# Refining a minibinder against a phage AdoMet_MTases domain protein

The target was an AdoMet_MTases domain-containing protein from an uncultured Caudovirales phage.

Target sequence: MLEYLKNKQFTGDLSLEDADVLAQYASQSQSILEFGAGGSTQLMAQSSAESITSVETDANWIQLTQERLSQIPNARPVEFVEYTTQFNKEFDLILVDGVDHLRRDFAIETWKYLRVGGVMLFHDTRRFQDFQNAAWVAQLYFNEISSIDINVRASNGVSSNITVLHKKASEPYINWNDVEGKPSWAYGIPDGSDHPLWSYK

Starting binder sequence: STDDMVKQAEAEAREAIEKNNDKELEKLLEEFLEQYKKFRELRAKVDSKNKELRQNLKILLGKFFEVLGHMINHDYDVGKYKIEL

Predicted complex (target, then binder):
């Protein structure tokens, strides 16, 4: 567990393993975007981040979270915004943890605001739909991902409920149809397009 | 880039060849450019194989996600994974 966590007063209802993982990435970040206010907001407000933007769909939850933040000494200021996927700045860390049916679209639409070298964190990926969201985004932005950490190991050795996508500079992705003599194992996956991994009907 | 350096070297060498009628330099330049052609041909083959590998990796990752997704959907234990791309 990072020394950072030993001094925190409030992490809300986050598990210790999830809090440890989130704190590790937050400590490396100057600009943070979060979808879903709560314990994660309280934890990140105890970091050294320069800016924290929290997207939340429930106005009552915003008010409760703001009250809890007021009780944290030296908490970083948090800008709460209503649901949007459009921003005018970039982020080092994007946490996807909001209302279930919006998580995939939020992740897809905000990837372009993630800095090279930054991370997108998907909470709850021991749940099938949240794992699918991370997998979908990983396939969609395959050429911009350097590594994927599934159920990240916390500092205490226990696996967390978080999957991490690490962003890199885009690599060329060349459609196999552009290459004369395409090998027989090439499957005709479209250049630069998403690949629907799973479809629930 | 290597291509930029070759272009510059060729231009400088051709200027010297013309000004000095240096037949030995002309032969050296011809050998250099022939070797560069072989390098470009090999580089094109490596680039094609790299594209092929990246395509296969994307498909493999998709199949891996199908396996893990099935396990998660059935409440099977899924450990941790770190995947380098």

All structures and changes in binding described here were predicted by computation, and none was measured.

## Candidate 1: L61F

The replacement L61F, in the binder's third helix, ranked worse than the starting design, which remained the baseline. Leucine had rested against both F142 and I148 of the target, whereas phenylalanine kept only F142. Binder R54 also lost its packing on F142. Both side chains are hydrophobic, so shape was the likely problem, with a rigid ring fitting less well than leucine.

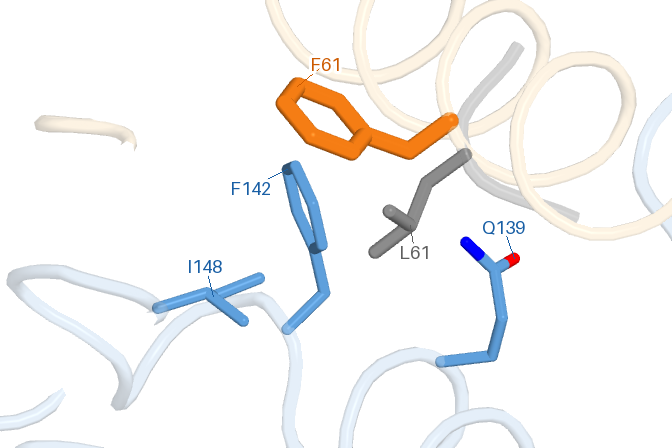
Close-up of L61F with target Q139, F142 and I148, showing the old side chain in gray, the new one in orange and target residues in blue. These views use one predicted model apiece and draw its polar contacts as dashes; a bond that most other predictions lack is treated as absent in the text.

## Candidate 2: N56S, L61R and L85M

Together, N56S, L61R and L85M ranked worse and were dropped. Binder position 56 made no lasting target contact in either form. R61 kept leucine's packing partners and added hydrogen bonds to target Q139 and the A138 backbone, but brought a charge into a hydrophobic spot. At the binder's C-terminus, M85 held target F142 and S146 while losing I145 and I148. Either of those changes could have been costly.

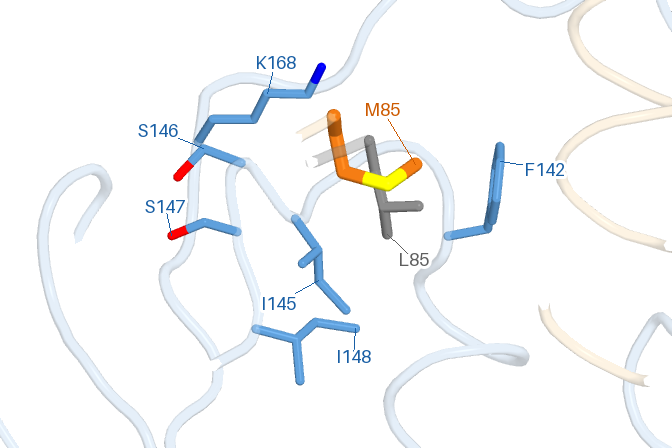
Close-up of L85M with target F142, I145, S146, S147, I148 and K168.

## Candidate 3: L85I

With L85I, the design ranked about level with the baseline, which was kept. Like leucine, isoleucine nestled against target F142, I145 and I148 and preserved the backbone hydrogen bond to S146. The site apparently accepted either branched hydrocarbon.

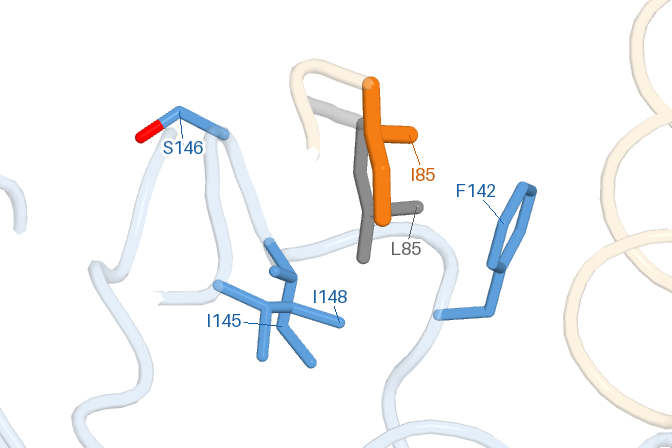
Close-up of L85I with target F142, I145, S146 and I148.

## Candidate 4: R54K

R54K, in the third helix, left the ranking essentially unchanged and was not adopted. Lysine retained arginine's salt bridge to target E171 and its proximity to the like-charged K168. It gave up packing on target F142, while binder K58 gained a contact with target W176. Either positive side chain seemed adequate here.

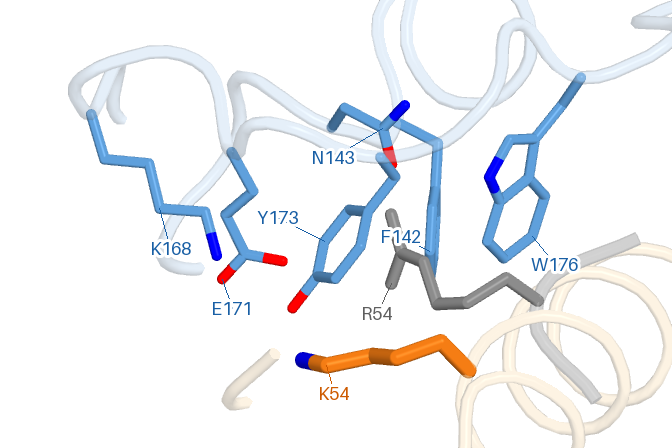
Close-up of R54K with target F142, N143, K168, E171, Y173 and W176.

## Candidate 5: Q55E

The neighboring replacement Q55E ranked worse, so the baseline stood. Glutamine had only grazed target I174, and glutamate made no persistent contact. The added negative charge may have been unfavorable, but so small a change in contacts did not explain the result.

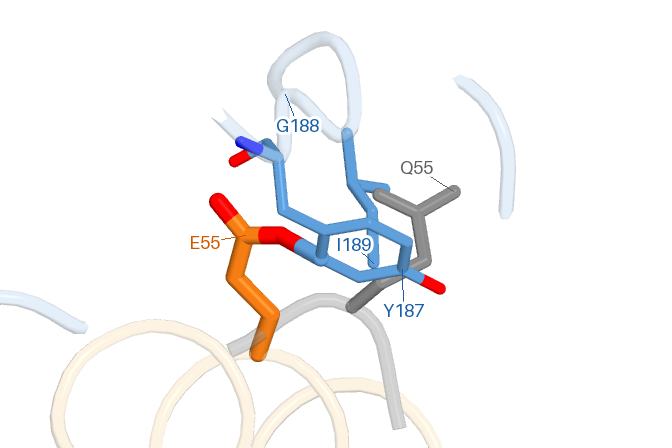
Close-up of Q55E with target Y187, G188 and I189, the previous binder overlaid on the new pose.

## Candidate 6: L68W

Introducing L68W, farther along the third helix, gave a design that ranked worse and was set aside. Leucine had bridged target F131 and I150, but tryptophan reached only F131. Binder F64 picked up a contact with I150, evidently without making up the difference. The large indole ring was probably a poor fit for the space.

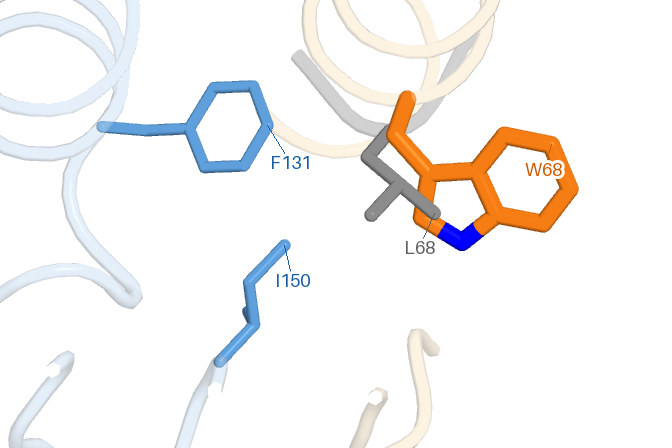
Close-up of L68W with target F131 and I150.

## Candidate 7: K58H

K58H ranked better and became the new baseline. Lysine, in the third helix, had lain against target Q139 and F142, with its own backbone hydrogen-bonded to Q139. Histidine kept F142, hydrogen-bonded to the Q139 backbone and added packing against target W176 and W185. Binder I59 also gained contact with target W176, and binder E66 with target L197. A compact ring able to hydrogen-bond probably suited this aromatic patch better than a flexible, charged chain.

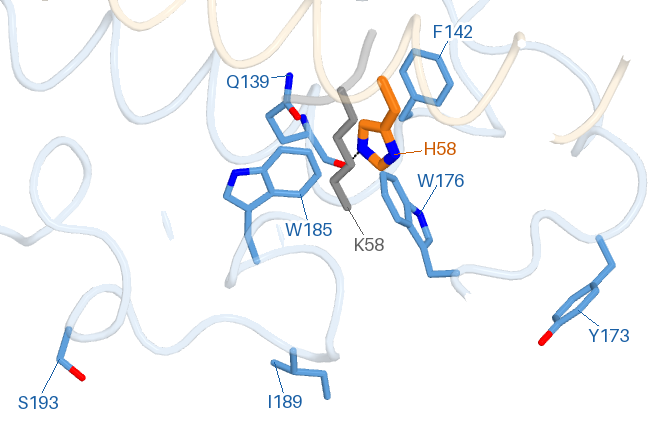
Close-up of K58H with target Q139, F142, Y173, W176, W185, I189 and S193.

## Candidate 8: F65V

Against the baseline now carrying H58, F65V ranked worse and was discarded. From the middle of the third helix, phenylalanine had covered target F131, A135, A138, Q139, I150 and W198. Valine reached only F131 and A135. Binder H58 and I59 also lost target W176, and binder I83 lost target I148, suggesting that the large ring helped seat the surrounding interface.

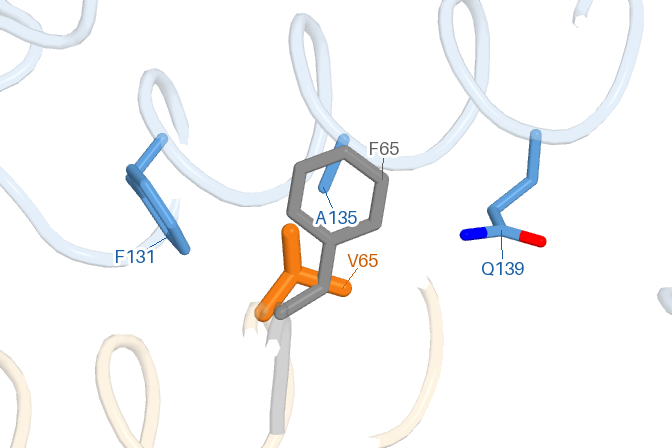
Close-up of F65V with target F131, A135 and Q139, the previous binder overlaid on the new pose.

## Candidate 9: H58M, L61V and Y81M

The combination of H58M, L61V and Y81M ranked far worse, leaving the baseline in place. M58 still lay against target F142, W176 and W185 but lacked the hydrogen bond to the Q139 backbone. The shorter V61 no longer reached target I148. In the binder's strand, M81 kept its backbone pairing with target I150 but lost tyrosine's packing there. These losses may have added up, though their shares could not be separated.

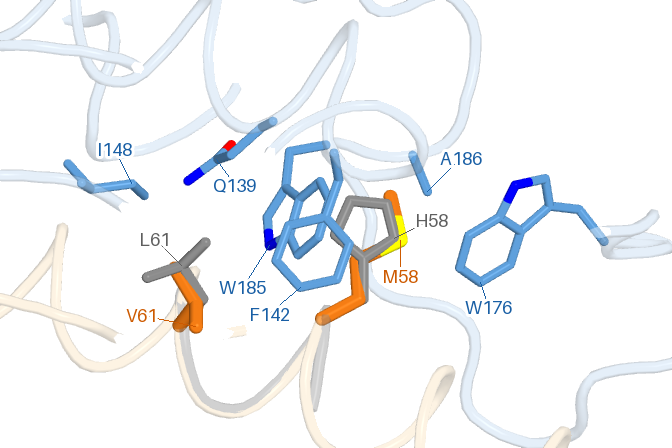
Close-up of H58M and L61V with target Q139, F142, I148, W176, W185 and A186.

## Candidate 10: E31D, E66A and K80D

A candidate carrying E31D, E66A and K80D ranked far better, and all three replacements entered the baseline. Binder position 31, in the second helix, had no stable target contact before or after. A66 only brushed target L197, against which glutamate had packed.

In the loop before the binder's strand, K80 had just skimmed target I150, N151 and S159. D80 packed against N151 and hydrogen-bonded to the backbone of target V152 and R153. A short carboxylate is well suited to accepting hydrogen bonds from backbone amides, making this a plausible source of the gain, although K80D was never tested alone.

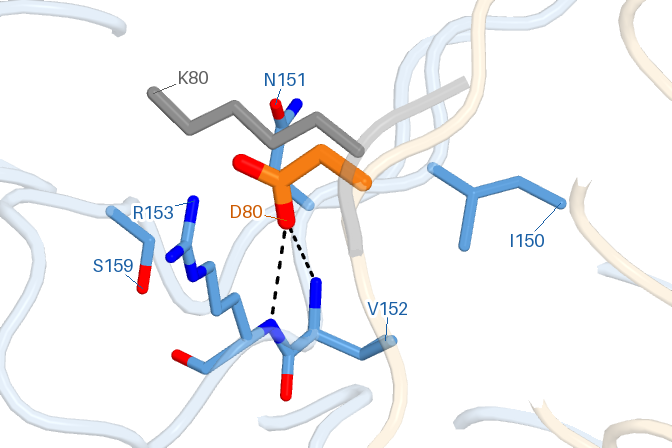
Close-up of K80D with target I150, N151, V152, R153 and S159.

## Candidate 11: E24M, H58R and N73Y

E24M, H58R and N73Y jointly ranked far worse than the updated baseline and were not kept. Binder position 24 stayed clear of the target. R58 still bonded to the target's Q139 backbone and lay against F142 and W176, but lost histidine's hydrogen bond to W176 and contact with A186. Y73 kept target F128 and added L197. The binder shifted, and its L61 lost target I148. The longer side chains may have displaced the helix, but no single replacement could be blamed.

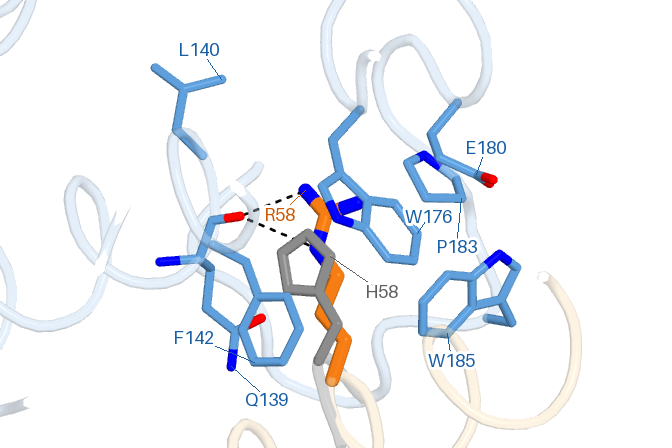
Close-up of H58R with target Q139, L140, F142, W176, E180, P183 and W185.

## Candidate 12: L85T

On its own, L85T ranked far worse, and leucine stayed. Threonine retained target F142 and the backbone pairing with S146, and even added hydrogen bonds involving target I145 and K168. However, it lost the packing against I145 and I148, as methionine had. Since isoleucine had preserved both that packing and the ranking, hydrophobic fit seemed to matter more here than extra hydrogen bonds.

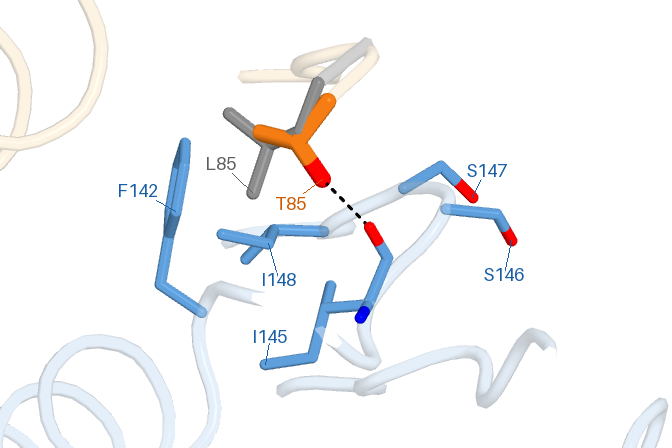
Close-up of L85T with target F142, I145, S146, S147 and I148.

## Candidate 13: Q55M

Q55M ranked much the same as the baseline and was not carried forward. Glutamine had lightly touched target I174, W176 and V179, and methionine made similarly faint contact with Y173 and I174. This peripheral position apparently offered a hydrophobic side chain little to grip.

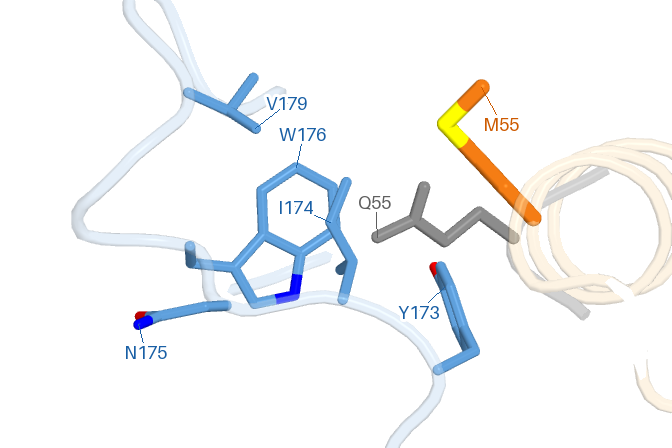
Close-up of Q55M with target Y173, I174, N175, W176 and V179.

## Candidate 14: H58K, D80E and K82H

When H58K, D80E and K82H were combined, the design ranked far worse and the baseline held. K58 lost target W176 and A186. E80 formed a salt bridge with target R153 and a hydrogen bond to S159, but gave up aspartate's bonds to the V152 and R153 backbone. H82 hydrogen-bonded to target D149, which lysine had only brushed. The binder moved, and its F64 and L68 lost target I150. Reversing the favorable K58H probably contributed, though the other replacements may have too.

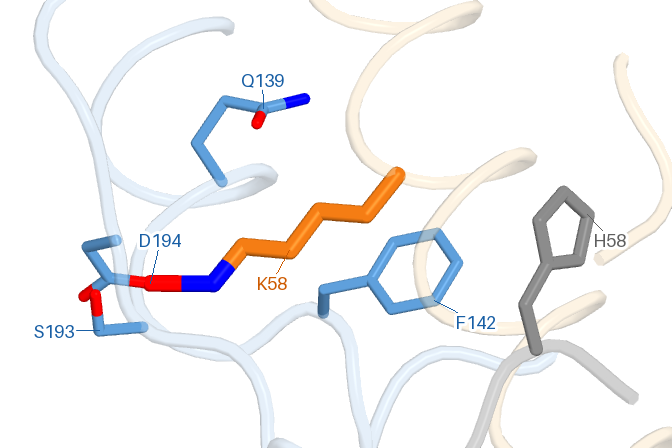
Close-up of H58K with target Q139, F142, S193 and D194, the previous binder overlaid on the new pose.

## Candidate 15: I59E, G69D and G79D

The acidic replacements I59E, G69D and G79D together ranked far worse and were rejected. Binder I59 had packed against target W176, P183 and W185, whereas glutamate found no steady partner. D69 and D79 only grazed target R126 and R153, respectively. The pose changed, and binder H58 lost target F142 and its bond to the Q139 backbone. Charging a hydrophobic contact was a plausible cause, but replacing the glycines may also have strained the binder.

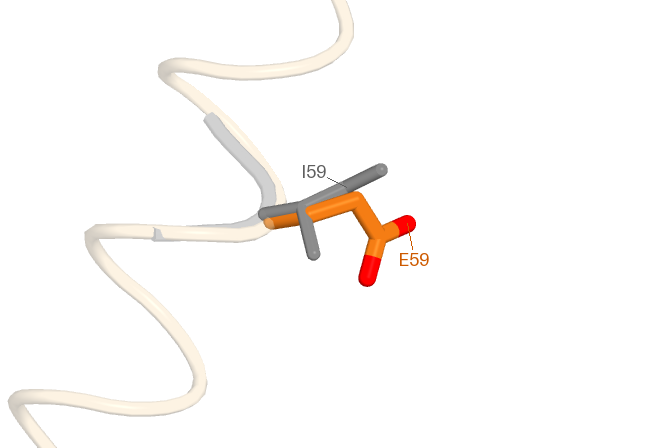
Close-up of I59E, the previous binder overlaid on the new pose, with no target residue near enough to be drawn.

## The final design

The best design was candidate 10, which carried E31D, K58H, E66A and K80D. It ranked far better than the starting design, and its interface was predicted with confidence.

Final binder sequence: STDDMVKQAEAEAREAIEKNNDKELEKLLEDFLEQYKKFRELRAKVDSKNKELRQNLHILLGKFFAVLGHMINHDYDVGDYKIEL

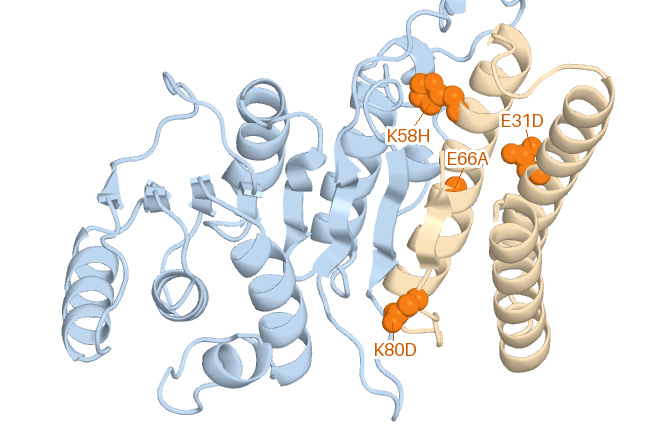
The whole final complex, with the target in pale blue, the binder in pale orange and side chains that differ from the start as orange spheres.

## What this target wants from a binder

The predictions favored a helix with well-fitted hydrophobic side chains: leucine at binder position 61 against target F142 and I148, a large phenylalanine at 65 over F131, A135, A138 and Q139, and leucine at 68 between F131 and I150. Histidine was preferred at binder position 58, where it combined aromatic packing with hydrogen bonds, beside an isoleucine at 59 that lay against target W176, P183 and W185.

Alongside the helix, binder Y81 and I83 paired backbone to backbone with target I150 and I148. The best design flanked this strand with aspartate at 80, bonded to the target's V152 and R153 backbone, and leucine at 85, where isoleucine served about as well. Binder position 54 accepted arginine or lysine, and 55 tolerated glutamine or methionine.

The predictions disfavored bulky rings at binder positions 61 and 68, a small side chain at 65, threonine at 85 and glutamate at 55. Charges at 59 or 61 were also suspect, although they were tested only in combinations. New hydrogen bonds and salt bridges did not rescue candidates that gave up hydrophobic packing on target I148 or I150.